# A nanobody against a Rieske domain from Nitrospina

The target is a Rieske domain-containing protein from *Nitrospina* sp., and the sequence here may be just one domain of it. The site runs from the target's helical Glu52 through Gly53 into a strand carrying Glu54, Leu55 and Asp56. It continues across Thr61 and Cys62, around the Pro63–Leu64–His65 loop, and into the strand of Gly66, Trp67 and Gln68. His45 and Met78 join from other loops.

Target sequence: MPEHIVGKTSDIDEGTGKTFTIEGQTIAVFNKSGEIFAIEDTCKHKGGSLGEGELDGDTITCPLHGWQYNITNGECLMNPQVKIKNFPVKVENGEISVEV

The binder is a 118-residue nanobody, numbered sequentially like the target, with no antibody numbering scheme.

Starting nanobody: EVQLVESGGGLVQAGGSLRLSCAASGSTFIRLIMRWYRQAPGKQRELVASIFSLGKIVYVDSVKGRFTISRDNAENTLYLQMNSLKPEDTAVYYCWDVVLTPLNEDYWGQGTQVTVSS

The predicted pose of the binder on its target:
Amino acid sequence: MPEHIVGKTSDIDEGTGKTFTIEGQTIAVFNKSGEIFAIEDTCKHKGGSLGEGELDGDTITCPLHGWQYNITNGECLMNPQVKIKNFPVKVENGEISVEV
Amino acid sequence: EVQLVESGGGLVQAGGSLRLSCAASGSTFIRLIMRWYRQAPGKQRELVASIFSLGKIVYVDSVKGRFTISRDNAENTLYLQMNSLKPEDTAVYYCWDVVLTPLNEDYWGQGTQVTVSS
Repeated sequence: MPEHIVGKTSDIDEGTGKTFTIEGQTIAVFNKSGEIFAIEDTCKHKGGSLGEGELDGDTITCPLHGWQYNITNGECLMNPQVKIKNFPVKVENGEISVEV
Repeated sequence: EVQLVESGGGLVQAGGSLRLSCAASGSTFIRLIMRWYRQAPGKQRELVASIFSLGKIVYVDSVKGRFTISRDNAENTLYLQMNSLKPEDTAVYYCWDVVLTPLNEDYWGQGTQVTVSS
């Protein structure tokens, strides 16, 4: 349950994401209309980086083969049995912290 | 069935320009990602550029500033504007896409030859 500061909200443009490595785990952090969401970065299909994908609303499209996930809960739109982990996020004084 | 047909290749002098087109059939599918790849003789096929359905673009470093990928969703057509061409850009250029289906399968075109003379 430790919190990790990953950066500032200003480091992630609205409608985009960035990938961070926290304790050896790769986490994608997204800015959707000023709200910050965090999920596992690695797509379960073939390992694409979700932080490098295209965000449309709650949906992130993996850059490798277009698998899609809901960034609010980690659910895969292509296969309902697939879910990646989502992480609690806090924003205080413009700083983003993620509980890993 | 998705079919991709490339055109616009040819012979051009170094420093010149070409515009490649890729006509995609199967217009009822949303094309999530479209790409250009290239394969030079004796080399492995390599990514050149990607464009997502909402317009996010990624280029390989060797073509940044010289090549421009674009798509026309109404015409289901992908383009590659290639400027300041170099002999090392000589390759067969392939169109690739992935469409939104239950399987999100990818498809390849047959390729168009680009030859850049020195």

Every structure and binding change described here is a computational prediction, and none has been observed experimentally. Each candidate is made from the current lead and compared with it, beginning with the starting nanobody.

## Around the target's Met78 and Pro63

Think of L100F as a predicted downgrade to binding. The binder's Leu100, in CDR3, rests against the target's Met78, and phenylalanine does the same. Aromatic rings often pair well with methionine, but this one finds no new partner, so its extra bulk may simply be awkward here.

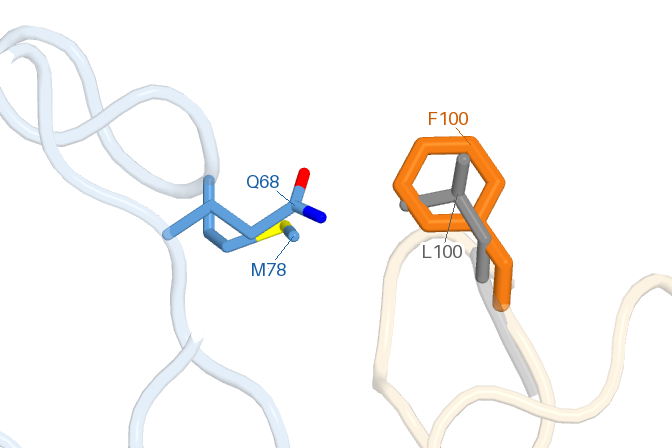
L100F beside the target's Gln68 and Met78, with the old side chain gray, the new one orange and target residues blue. These views use one predicted model apiece and draw its polar contacts as dashes; some don't hold up in repeat predictions, and the text doesn't count them.

Here's my read on R35W: probably a large loss in affinity. The binder's Arg35, in CDR1, hydrogen-bonds to the backbone of the target's Pro63 and Leu64. With tryptophan, the complex no longer settles into a reliable arrangement. A broad, rigid ring presumably cannot present a donor to those carbonyls as a flexible, charged side chain can.

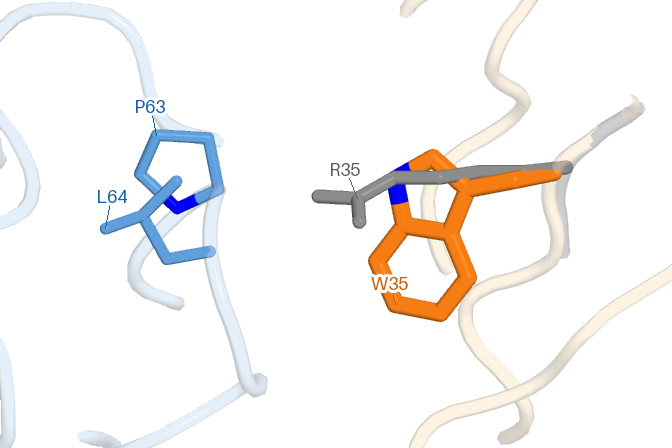
R35W laid onto the earlier design's pose, near the target's Pro63 and Leu64.

## CDR2, CDR1 and the target's strands

The modeled complex suggests that G55M loosens binding relative to the current lead. The binder's Gly55, in CDR2, hydrogen-bonds through its backbone to the target's Glu54, and methionine preserves that bond without adding a contact. Elsewhere, the binder's Lys56 gains the target's Gly53, while its Asn104 leaves the target's Met78. The loop may need glycine's backbone freedom.

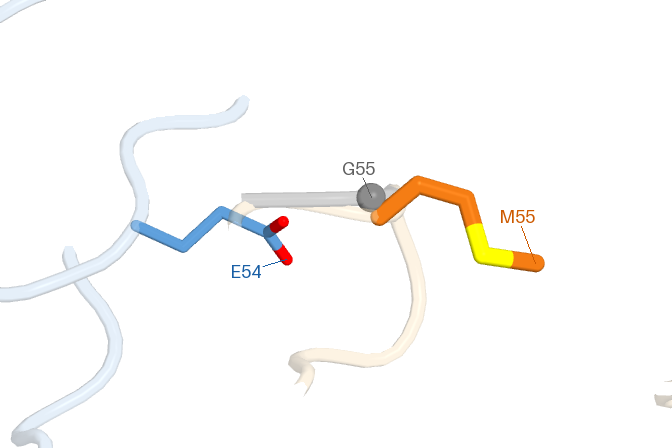
G55M next to the target's Glu54.

For L54T, the predicted effect on binding is strongly unfavorable. The binder's Leu54 lies across the target's Glu54 and Asp56 and makes a backbone hydrogen bond to that glutamate. The threonine version cannot be placed with confidence. My inference is that a short side chain, branched close to the backbone, lacks the reach to cover this strand.

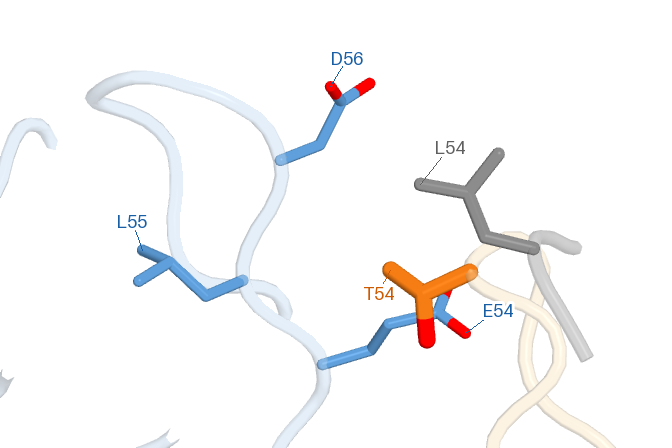
L54T laid onto the earlier design's pose, by the target's Glu54, Leu55 and Asp56.

Think of F52K as a major downgrade to predicted binding. The binder's Phe52 spreads its ring over the target's Gly53, Glu54, Thr61 and Pro63, bridging the acidic strand and the neighboring loop. Lysine leaves no trustworthy complex. Despite the acids nearby, this spot appears to call for a broad nonpolar face.

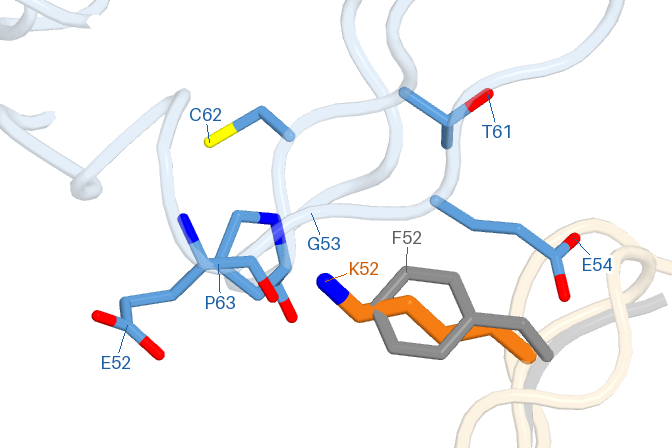
F52K laid onto the earlier design's pose, with the target's Glu52 to Glu54 and Thr61 to Pro63.

My read on L32I is a probable loss in affinity. The binder's Leu32, in CDR1, sits against the target's Gly66, whereas isoleucine only grazes that glycine and the target's Thr61. Glycine offers no side chain to meet the binder halfway, so moving the branch nearer the binder's backbone likely spoils the fit.

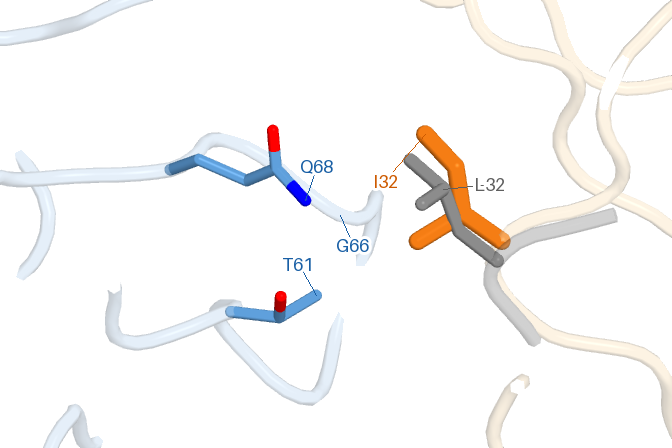
L32I near the target's Thr61, Gly66 and Gln68.

In the modeled complex, G55N weakens binding. The backbone bond from binder position 55 to the target's Glu54 again survives, and the binder's Ser53 adds one of its own. However, the binder's Phe52 loses the target's Thr61, and its Asn104 loses the target's Met78. With a polar and a nonpolar replacement both faring worse, I suspect this position is best without a side chain.

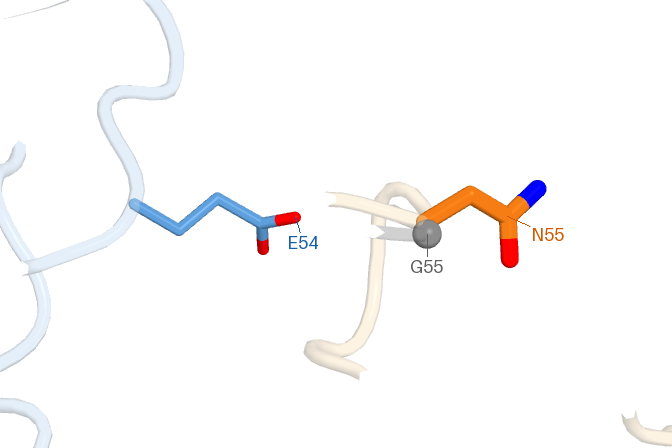
G55N next to the target's Glu54.

The call on I33T is that predicted binding suffers badly. The binder's Ile33, in CDR1, leans on the ring of the target's Pro63, and with threonine no dependable binding mode emerges. Threonine keeps the branching but is smaller and carries a hydroxyl, which suggests that nonpolar cover for this proline matters.

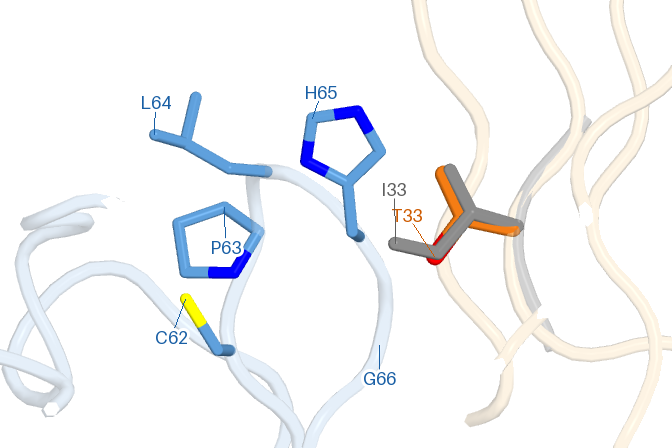
I33T laid onto the earlier design's pose, beside the target's Cys62 to Gly66.

## CDR3 against the target's Met78 and His65

Think of L100P as a predicted upgrade to binding. Proline keeps leucine's contact with the target's Met78 and also reaches its Gly66. The surroundings rearrange: the binder's Ile33 takes over from Leu32 at the target's Gly66, its Trp96 meets the target's His65, and its Lys56 meets the target's Gly53. The binder's Asn104 gives up Met78 and its hydrogen bond to the Gly66 backbone.

Since phenylalanine fared worse here, a compact residue that restrains CDR3 may suit this surface better than a large one. L100P is carried forward as the current lead.

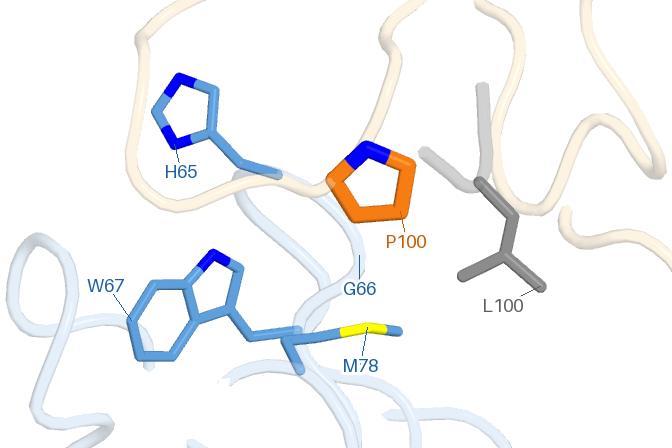
L100P with the old binder laid onto the new pose, near the target's His65, Gly66, Trp67 and Met78.

I read V98H as probably costing affinity. Histidine touches the target's His65 just as the binder's Val98 does, but its neighbors shift. The binder's Pro100 loses the target's Gly66, and its Thr101 loses a backbone hydrogen bond to the target's Trp67. The binder's Leu32, Arg35 and Thr101 gain contacts with the target's Gly66, Leu64 and Met78, respectively, apparently without compensating. The larger, polar ring may be nudging CDR3 out of place.

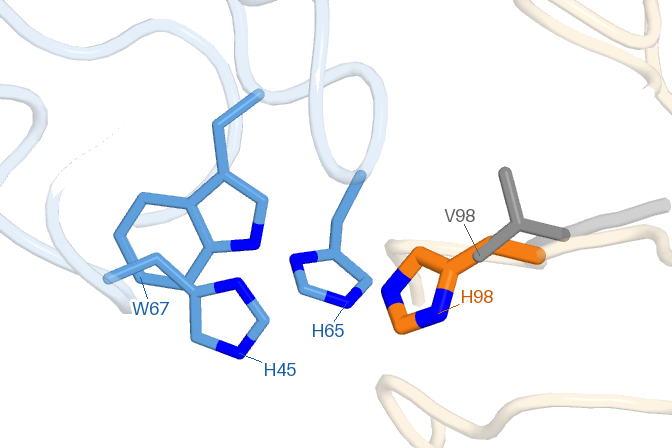
V98H among the target's His45, His65 and Trp67.

## The Pro63–His65 loop and the acidic strand

Modeling suggests that R35M greatly loosens binding. Methionine is long and flexible like the binder's Arg35, but its side chain cannot donate hydrogen bonds to the backbone of the target's Pro63 and Leu64. No credible complex results. Together with tryptophan, this points to the charged, hydrogen-bonding tip as the essential feature.

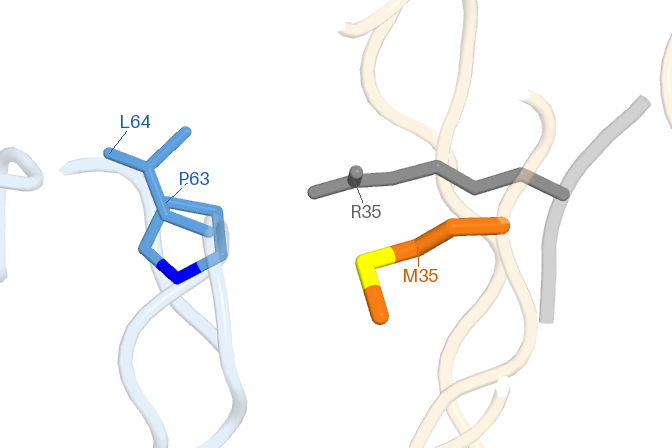
R35M near the target's Pro63 and Leu64.

K56H comes out as unfavorable for predicted binding. The binder's Lys56, in CDR2, hydrogen-bonds to the backbone of the target's Glu52 and Gly53 while lying along Gly53 and Glu54. Histidine retains only the packing and backbone bond with the target's Glu54. Being shorter and mostly uncharged, it is probably a poor substitute for lysine's amine at those carbonyls.

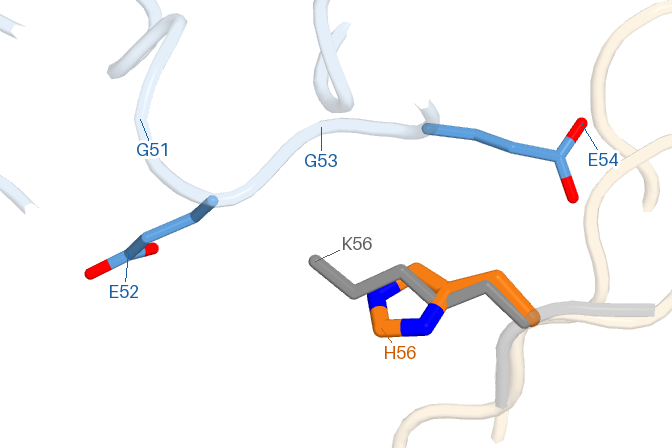
K56H beside the target's Gly51, Glu52, Gly53 and Glu54.

Think of V98K as a steep downgrade to predicted binding. The binder's Val98 makes a compact nonpolar contact with the target's His65, and lysine leaves the nanobody's placement unresolved. Histidine and lysine are both larger and more polar than valine, so I infer a snug space that tolerates a long, charged chain especially poorly.

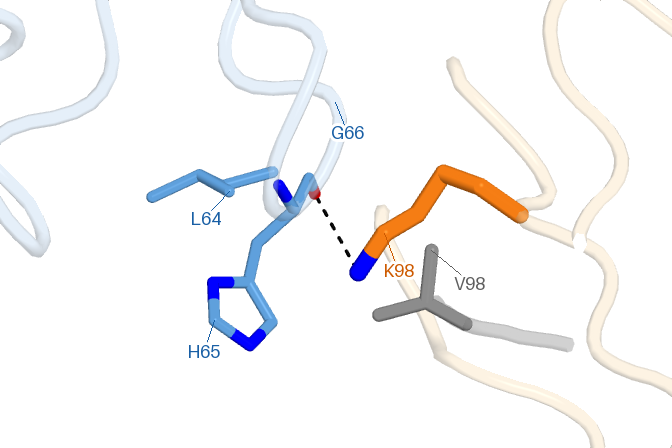
V98K near the target's Leu64, His65 and Gly66.

Here's my read on L54K: probably no real difference in affinity. Lysine keeps leucine's backbone bond to the target's Glu54 and its packing against Glu54 and Asp56, and adds a salt bridge to that aspartate. Its long stem plausibly supplies the reach that threonine lacks, while the charge pair may only repay the cost of shedding water. The current lead keeps Leu54.

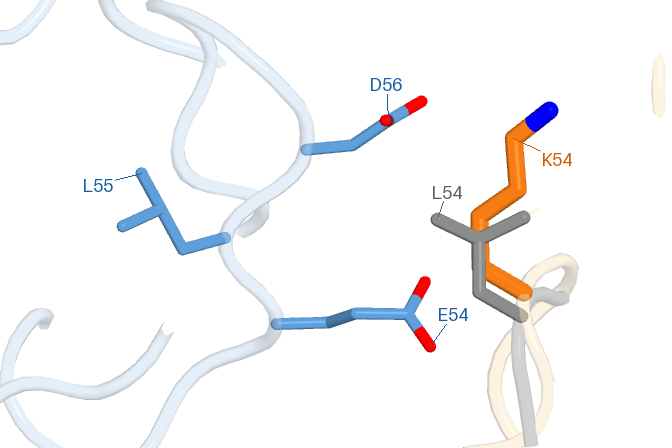
L54K along the target's Glu54, Leu55 and Asp56.

The modeled complex suggests that S53L tightens binding. The binder's Ser53, in CDR2, hydrogen-bonds to the target's Glu54 in the starting design, but only brushes it in the current lead. Leucine's contact is just as faint, so the contacts do not explain the gain. S53L is carried forward, making the current lead L100P/S53L.

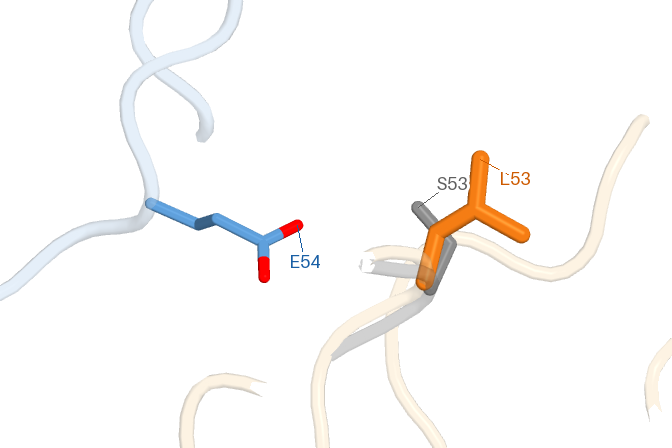
S53L near the target's Glu54.

For F52P, the computed effect on binding is sharply unfavorable. The binder's Phe52 still spans the target's Gly53, Glu54, Thr61 and Pro63, and with proline there is no convincing docked structure. Proline is nonpolar but much smaller, and may also distort the start of CDR2. Like lysine, it lacks the flat aromatic face this patch seems to need.

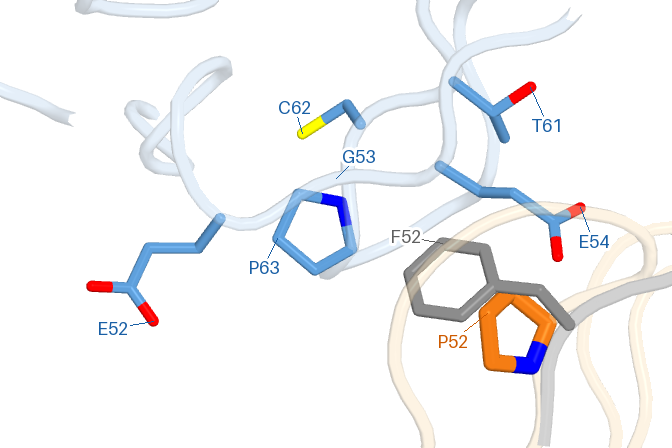
F52P laid onto the earlier design's pose, with the target's Glu52 to Glu54 and Thr61 to Pro63.

Think of R35K as an expected upgrade to binding. Lysine preserves arginine's hydrogen bonds to the backbone of the target's Pro63 and Leu64, while the binder's Ile33 loses its contacts with the target's Thr61 and Gly66. Unlike tryptophan and methionine, lysine keeps a positively charged donor on a flexible stem. Its smaller tip may fit better than arginine's, though the contacts alone do not show why. The current lead becomes L100P/S53L/R35K.

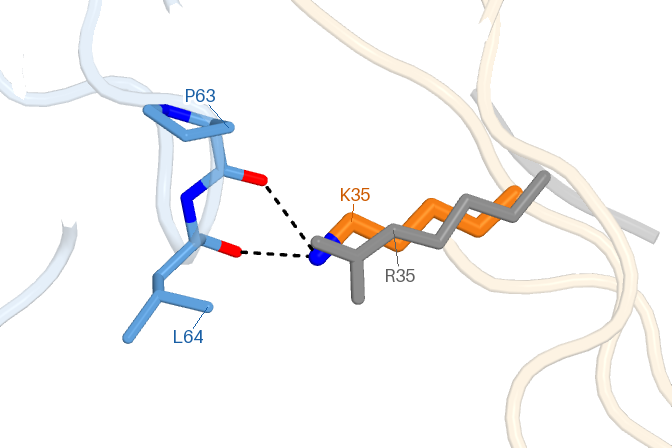
R35K near the target's Pro63 and Leu64.

## The rim of the interface

My read on D106E is that affinity probably stays about the same. The binder's Asp106, in CDR3, has no persistent contact with the target. Glutamate, one methylene longer, reaches the target's His65, touching it and forming a hydrogen bond. Perhaps pinning down a flexible side chain costs as much as the bond returns. The current lead keeps Asp106.

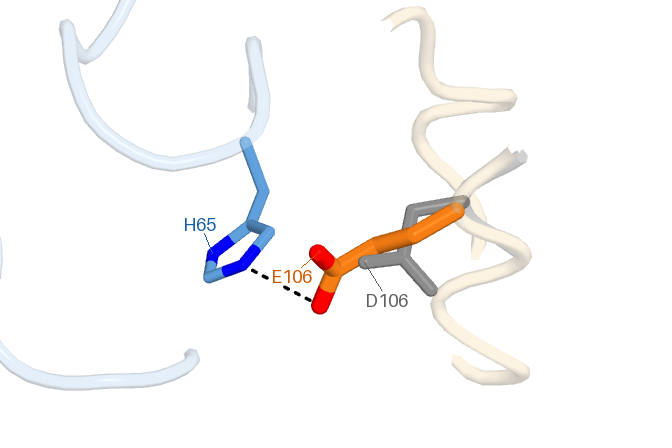
D106E beside the target's His65.

Modeling suggests that T28D leaves binding essentially unchanged. Neither the binder's Thr28, in CDR1, nor the aspartate replacing it makes lasting contact with the target. The added charge is presumably too far away to matter, and Thr28 stays.

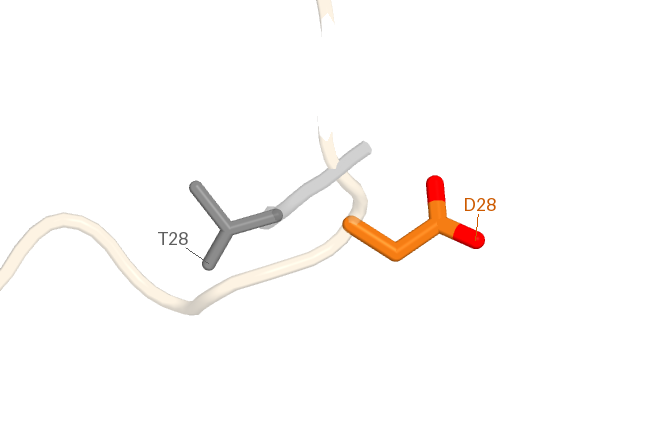
T28D, with no target residue close enough to be drawn.

## What this target wants from a binder

The best design overall is L100P/S53L/R35K. It is predicted to bind far better than the starting nanobody, and its interface is modeled with confidence.

Final nanobody: EVQLVESGGGLVQAGGSLRLSCAASGSTFIRLIMKWYRQAPGKQRELVASIFLLGKIVYVDSVKGRFTISRDNAENTLYLQMNSLKPEDTAVYYCWDVVPTPLNEDYWGQGTQVTVSS

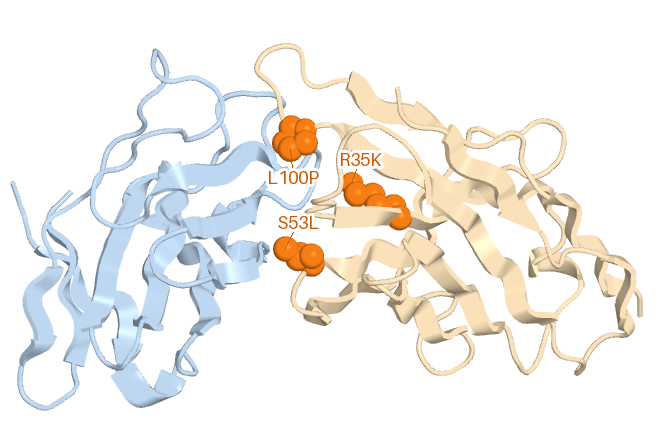
The whole final complex, with the target pale blue, the binder pale orange and the side chains that differ from the start as orange spheres.

Around the target's Pro63, the predictions favor nonpolar cover from the binder's Phe52 and Ile33, together with a flexible, positively charged donor at binder position 35 for the Pro63 and Leu64 backbone. Lysine does best there, with arginine next.

Along the target's Glu52 to Asp56, they favor a CDR2 that hydrogen-bonds to Glu54 through its backbone. That loop does best with a side chain of enough reach at 54, either leucine or lysine, glycine at 55, and lysine at 56 for the target's Glu52 and Gly53 backbone. Leucine is preferred to serine at binder position 53, for reasons that remain unclear.

In CDR3, the predictions favor compact residues: Val98 against the target's His65 and Pro100 against its Met78. In the final model, the binder's Trp96 also contacts His65, and its Asn104 touches the target's His45 and His65 while hydrogen-bonding to Trp67. The binder's Leu32, preferred to isoleucine, now rests on the target's Gln68.

The predictions argue against removing the binder's aromatic ring at 52 or its charged donors at 35 and 56. They also disfavor threonine at 33 or 54, a side chain at 55, larger polar residues at 98, and extra bulk at 100. A new salt bridge to the target's Asp56 or hydrogen bond to its His65 brings no clear predicted gain, so preserving the central fit appears to matter more than adding polar contacts around it.